# Side-chain replacements in a minibinder against streptothricin hydrolase

Target, streptothricin hydrolase: MTPHSQPVLIVIDLQNDYFPQGKFPLWNTEVVLENIKAAINKANQANIPVIVVQHIADSSKGIAPFFNENTPGADNHAEIVAAAPNAIVVKKAFADSFFATTLEQELQKLGATDLWICGMMTQNCVTHTAISKSAEKYAVSILPDCCTTVSEILHLIALNAVSTRVPLVNSTALL

Starting binder: SKSEEMIRMMAEQMLSAFEFIKEFKDDNEKNEKIVKVMEKYKEELEEAMESEDFDELEELFEELDEELRKLA

Co-folded model of the target and the binder:
Amino acid sequence: MTPHSQPVLIVIDLQNDYFPQGKFPLWNTEVVLENIKAAINKANQANIPVIVVQHIADSSKGIAPFFNENTPGADNHAEIVAAAPNAIVVKKAFADSFFATTLEQELQKLGATDLWICGMMTQNCVTHTAISKSAEKYAVSILPDCCTTVSEILHLIALNAVSTRVPLVNSTALL
Amino acid sequence: SKSEEMIRMMAEQMLSAFEFIKEFKDDNEKNEKIVKVMEKYKEELEEAMESEDFDELEELFEELDEELRKLA
């Protein structure tokens, strides 16, 4: 009898403000977008659930620099929505995608055992989610070819830093 | 300007990342070296940010990038 295994692909903060016309454009976003779309398509073919995490700035604290509620900048990128039209959407206001969100509830409903984490920013929401205390019950991997941040070097040093605690596995090796 | 906004954005992310990456300092020698390089530039980045010296910020990024790539 094979042990139960249910991976879940978690796509963090693929939102318009991080893209060239947004308020906080990042490095290498178009390459990473294509890699994430390919990963989503392969996950769909393998019946691997996709969760899309969407950051919405806390409006009670006034206007944030980006991801403000009810703005186009906070919308998930149209190509991600198109690739994963049935994905569960989890909204968050903190770097850790588990904190004060429905993420744990959705993972429990899916019977998740493995978390494949990707998205933006590498040193921030991606790593904070991956090393969350709430993530410790899962087999967590970060997909470095599906992550980015403000610069290549910050991306690389963030991956190097977290690699002592979380496996780095390219999406092409998993999917 | 848009260029100055991008420079400020990068500096803010570098400074914020210092505090996160420091949590991994003791995990291995490479992390310790990375943190020490980042610490060398922290005060100058903060001073250039406060004075809005965008030319100095760009120069510091190039120097920091060069040093970090030797470790990566």

All structures and binding outcomes described here are computed, not measured.

## 1. Q13L, F20T, D27W

The mutant carrying Q13L, F20T and D27W is predicted to fall far short of its parent sequence, the starting binder. L13 still touches target F24 and M121 but loses V150 and the hydrogen bond to Q123. The binder's F20 ring lies against target T127, H128 and I131, whereas the small threonine only grazes the surface. W27 gives up a hydrogen bond to target T164 and a salt bridge to R165. Any of these losses could contribute, and the replacements are discarded.

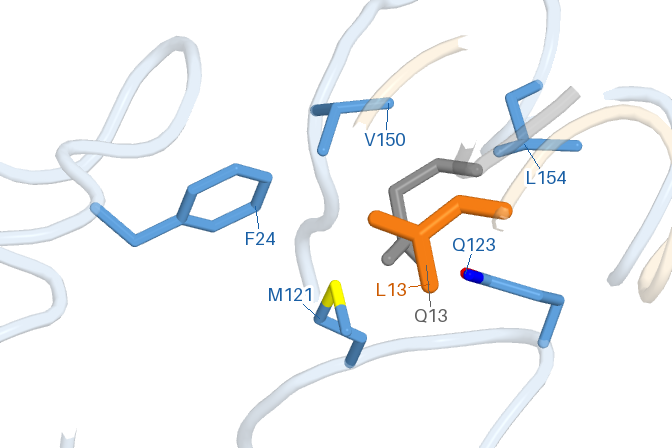
Binder Q13L near target F24, M121, Q123 and V150, with the old side chain gray, the new one orange and target residues blue. These views use one predicted model apiece and draw its polar contacts as dashes; the text follows the consensus of the predictions, so the two can differ.

## 2. K2R, K40S, A72F

Built with K2R, K40S and A72F, this mutant is a stronger predicted binder than the parent sequence. Binder positions 2 and 40 make no lasting target contact before or after. At the binder's C-terminus, alanine only brushes target I153, while phenylalanine rests against I153, L156, I157 and N160. Covering this largely hydrophobic helix face is the likeliest source of the gain, although A72F is not tested alone. All three replacements enter the parent sequence.

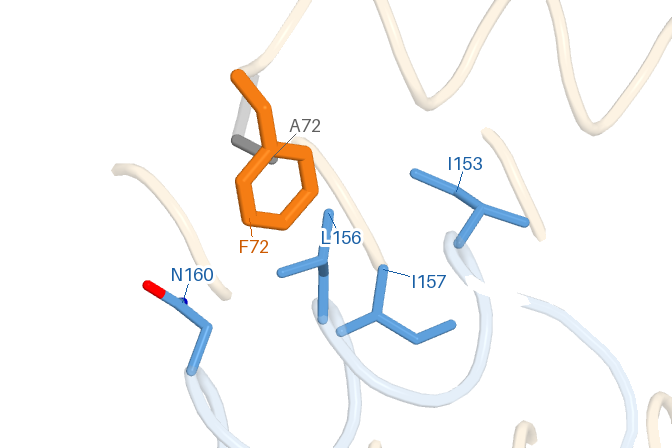
Binder A72F beside target I153, L156, I157 and N160.

## 3. A17I, F24Y, M38V

One would expect the A17I, F24Y, M38V mutant to bind more weakly than the parent sequence. I17 adds contacts with target I157 and A158, but Y24 loses target V162, and the shorter V38 no longer reaches target I157. Binder F20 also parts from target H128 and I131. Extra bulk on the binder's first helix may disturb the seating of its aromatic rings, and the set is dropped.

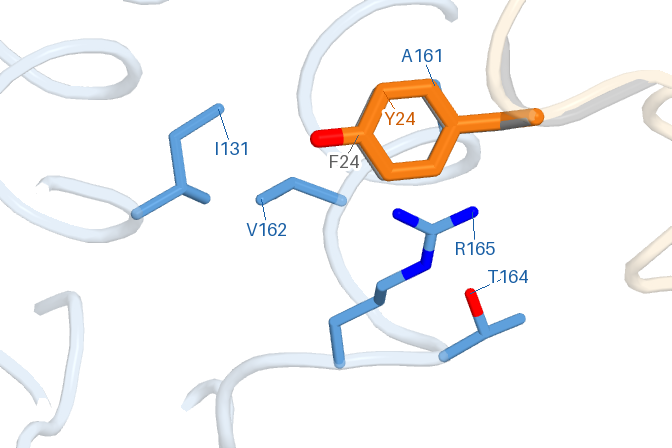
Binder F24Y near target A161, V162 and R165.

## 4. M9I, D27L, R69K

With M9I, D27L and R69K, the mutant underperforms the parent sequence by a wide predicted margin and is not kept. I9 preserves methionine's contacts with target F24, P65 and F66. K69 stays against target I153 but loses the salt bridge to E152. Nonpolar L27 cannot reproduce aspartate's bonds to target T164 and R165, and the backbone hydrogen bond between binder E23 and target R165 also disappears. Mutant 1 shares these losses around R165, which suggests that binder D27 helps anchor this region.

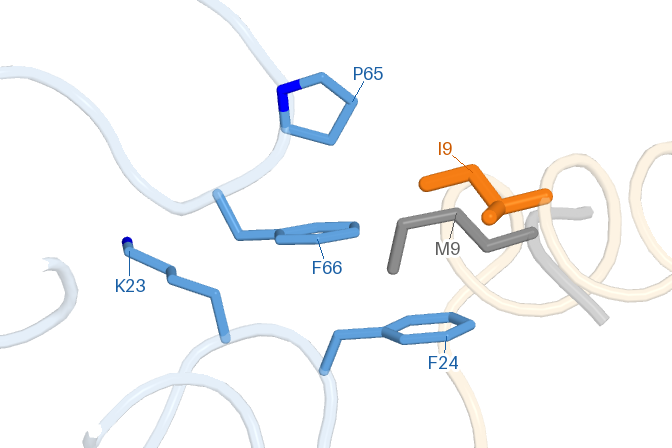
Binder M9I near target F24, P65 and F66.

## 5. M6I

The single replacement M6I yields a stronger modelled binder than the parent sequence. Both side chains contact target F24 and P25, and the new interaction lies elsewhere, in a hydrogen bond from binder R2 to the backbone of target P20. The less flexible isoleucine may settle the start of the helix against this target loop. M6I is carried forward.

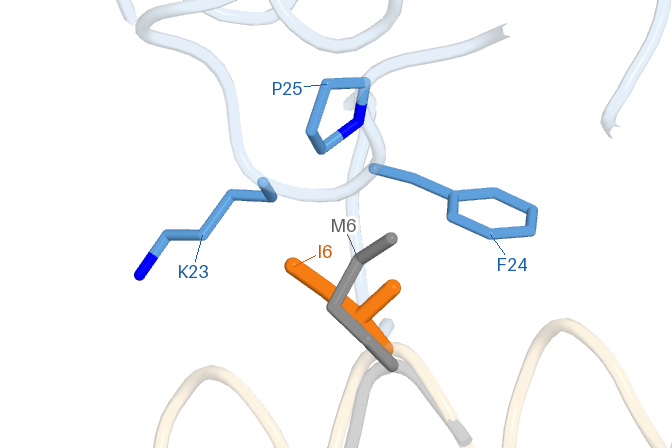
Binder M6I beside target K23, F24 and P25.

## 6. Q13E

The Q13E mutant is expected to bind about as tightly as the parent sequence, which keeps Q13. Glutamate loses target F24 but retains M121, V150 and the hydrogen bond to Q123, while a few packing contacts lapse elsewhere. Its similar length and ability to accept a hydrogen bond may explain the tolerance.

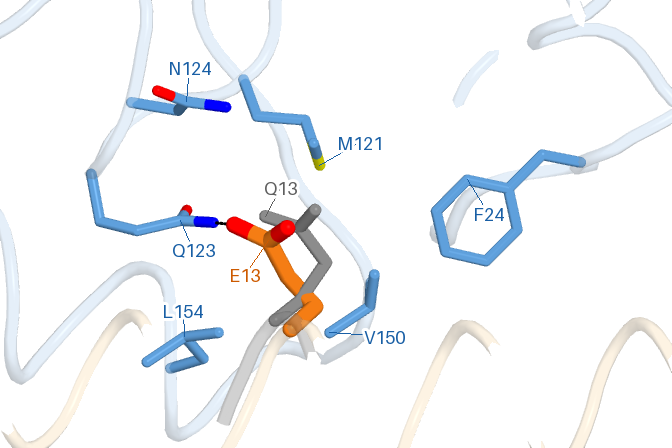
Binder Q13E among target F24, M121, Q123 and V150.

## 7. M9L

M9L roughly matches the parent sequence in predicted binding and is not adopted. Leucine maintains methionine's contacts with target F24 and F66 and adds P65. Either hydrophobic side chain appears adequate for this aromatic patch.

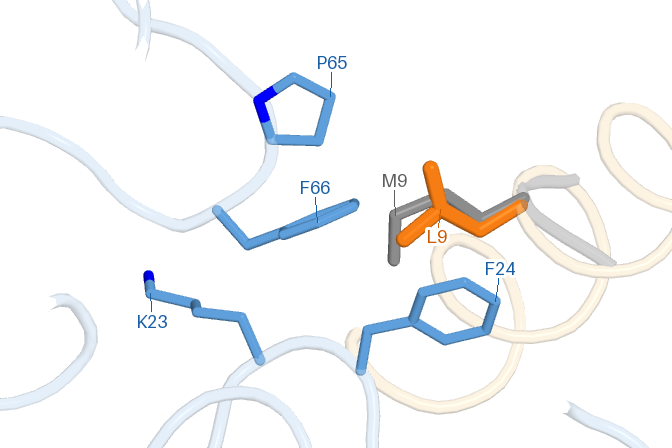
Binder M9L near target F24, P65 and F66.

## 8. I34V

Made from the parent sequence, the I34V mutant is computed to be neither clearly stronger nor weaker. Valine, one carbon smaller, holds on to target I157 but loses N160, so that contact seems to add little. The binder retains I34.

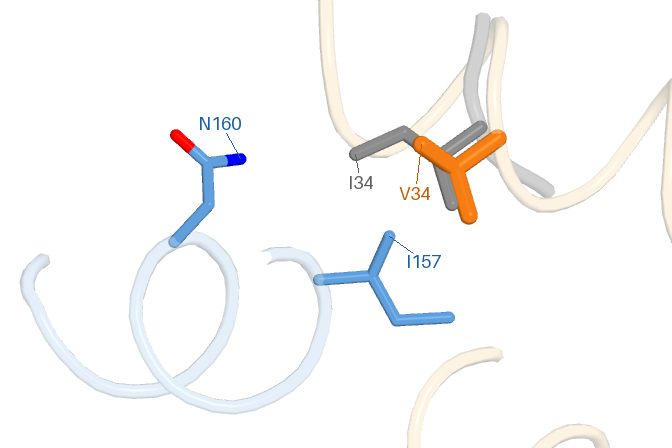
Binder I34V beside target I157 and N160.

## 9. N28L

One would expect N28L to leave binding close to that of the parent sequence. In a binder loop, asparagine only skims target N160 and T164, whereas leucine settles against T164. Binder M38 meanwhile loses target I157, possibly offsetting the new contact. N28 stays.

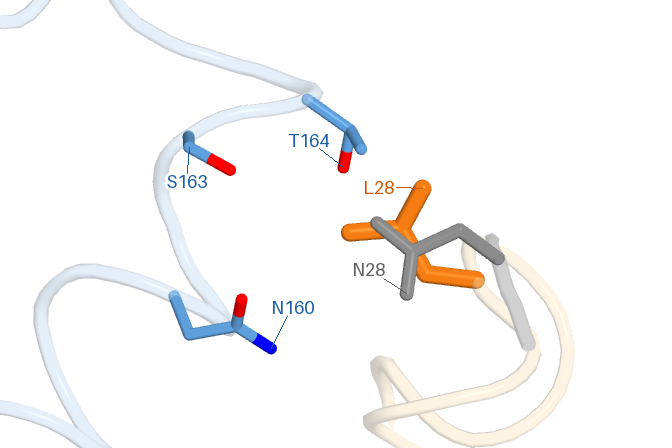
Binder N28L near target N160, S163 and T164.

## 10. E23D

E23D stands about level with the parent sequence in the predictions and is not taken up. Both residues engage target R165 through a backbone hydrogen bond, which probably depends little on side-chain length.

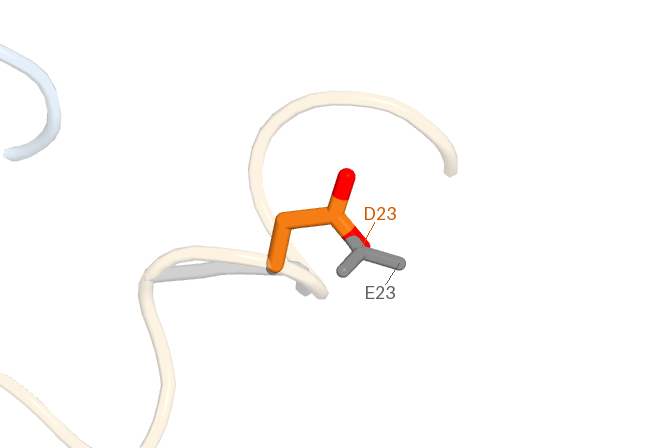
Binder E23D, with no target residue close enough to be drawn.

## 11. I6M, F24M, D27N

Combining I6M, F24M and D27N gives a weaker predicted binder than the parent sequence. With methionine restored at position 6, binder R2 loses its hydrogen bonds to the backbone of target P20 and G22. M24 keeps target A161 and R165 but not V162. N27 resembles aspartate in size, yet lacks its charge and makes no stable target contact. The reversal of M6I probably contributes, given mutant 5, but the other effects cannot be separated. None of the three is kept.

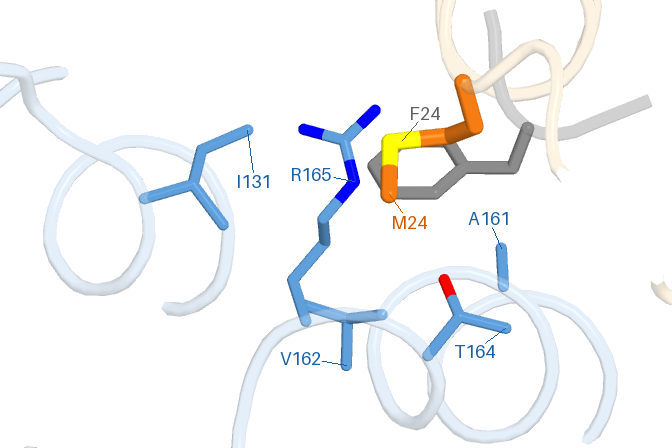
Binder F24M near target A161, V162 and R165.

## 12. I21F

The I21F mutant is expected to hold the target about as tightly as the parent sequence does. The ring keeps target I157 and A161 and adds Q123, L154 and A158. However, binder A17 loses target Q123 and L154, and binder F24 loses target V162. The larger residue seems to redistribute packing rather than improve it, and I21 remains.

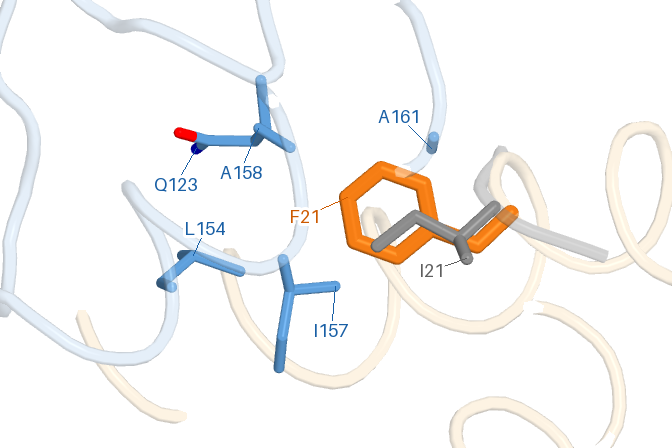
Binder I21F among target Q123, L154, I157, A158 and A161.

## 13. F72L

F72L is predicted to perform on a par with the parent sequence, which retains F72. Leucine covers target L156, I157 and N160 but not I153, and some packing is lost elsewhere. A sizeable hydrophobic side chain appears sufficient here, even without a ring.

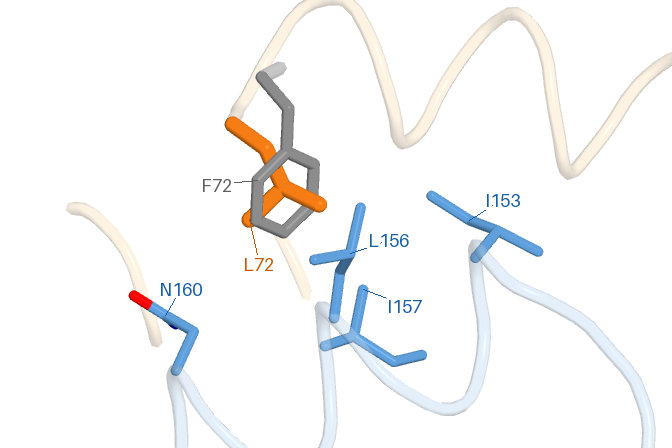
Binder F72L beside target I153, L156, I157 and N160.

## 14. I21V, E23L, R69K

Introducing I21V, E23L and R69K produces a modelled binder neither clearly stronger nor weaker than the parent sequence, which is unchanged. V21 still meets target I157 and A161, and L23 preserves the backbone hydrogen bond to target R165. K69 loses the salt bridge to target E152, while binder F20 and F24 gain target V162 and I131, respectively. That salt bridge thus looks dispensable, which points further toward D27L as the liability in mutant 4.

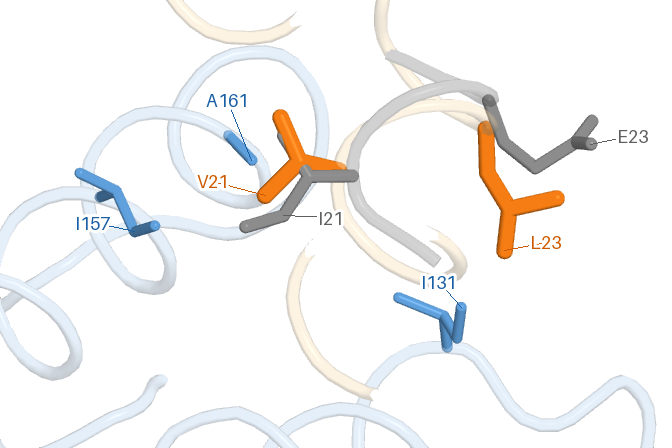
Binder I21V and E23L with target I131, I157 and A161.

## 15. R2L, I6D, R69Q

One would expect the R2L, I6D, R69Q mutant to bind less tightly than the parent sequence. L2 cannot form arginine's hydrogen bonds to the backbone of target P20 and G22, and charged D6 leaves the nonpolar surface of target F24 and P25. Q69 keeps target I153 but loses E152. Because mutant 14 tolerates the loss of that salt bridge, the N-terminal replacements are the likelier cause. The set is discarded.

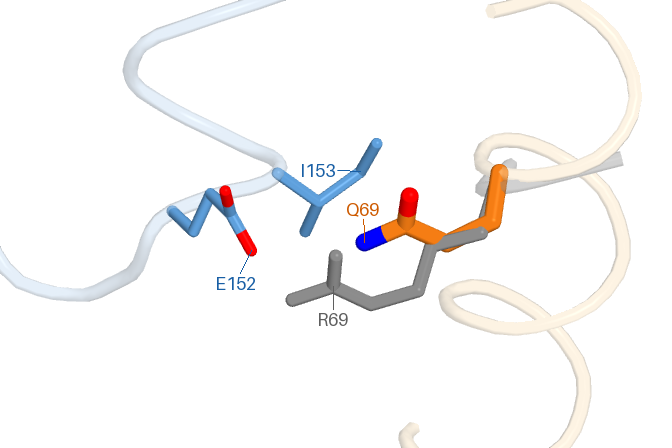
Binder R69Q beside target E152 and I153.

## 16. Q13L, E23D, I34R

The Q13L, E23D, I34R mutant is predicted to trail the parent sequence badly and is rejected. It cannot be placed reliably on the target, so contacts do not explain the result. E23D is tolerated alone, leaving suspicion on Q13L, which removes a hydrogen-bonding group, and I34R, which puts a charge where the parent sequence meets target I157.

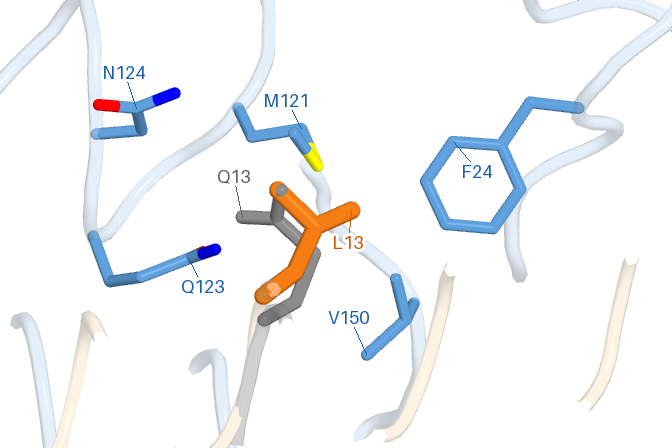
Binder Q13L laid onto the parent's pose, near target F24, M121, Q123 and V150.

## The resulting design and the target's preferences

The best design is mutant 5, which carries K2R, M6I, K40S and A72F. It has a confidently modelled interface and is predicted to bind far better than the starting binder.

Final sequence: SRSEEIIRMMAEQMLSAFEFIKEFKDDNEKNEKIVKVMESYKEELEEAMESEDFDELEELFEELDEELRKLF

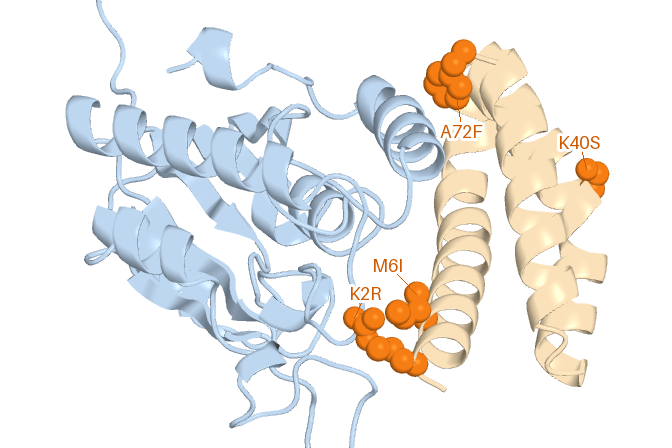
The final complex, with the target pale blue, the binder pale orange and side chains that differ from the start as orange spheres.

The predictions favor a first binder helix that combines hydrophobic packing with specific polar anchors. I6 and a nonpolar residue at position 9 cover the loop surface around target F24, while binder R2 reaches the nearby backbone. Position 13 suits glutamine or glutamate, bonded to target Q123. Binder F20 and F24 cover the target helices around H128 and A161, and binder D27 pairs with target T164 and R165, although support for these three comes only from combined replacements. Outside this helix, the predictions favor phenylalanine or leucine at position 72 and isoleucine or valine at position 34, all against target I157.

Binder positions 21, 23, 28 and 69 tolerate some variation without predicted gain. The changes to avoid are those that accompany weaker predicted binding: removing the aspartate at 27, placing leucine at 13, replacing the phenylalanines at 20 and 24, and introducing charge at the hydrophobic positions 6 and 34.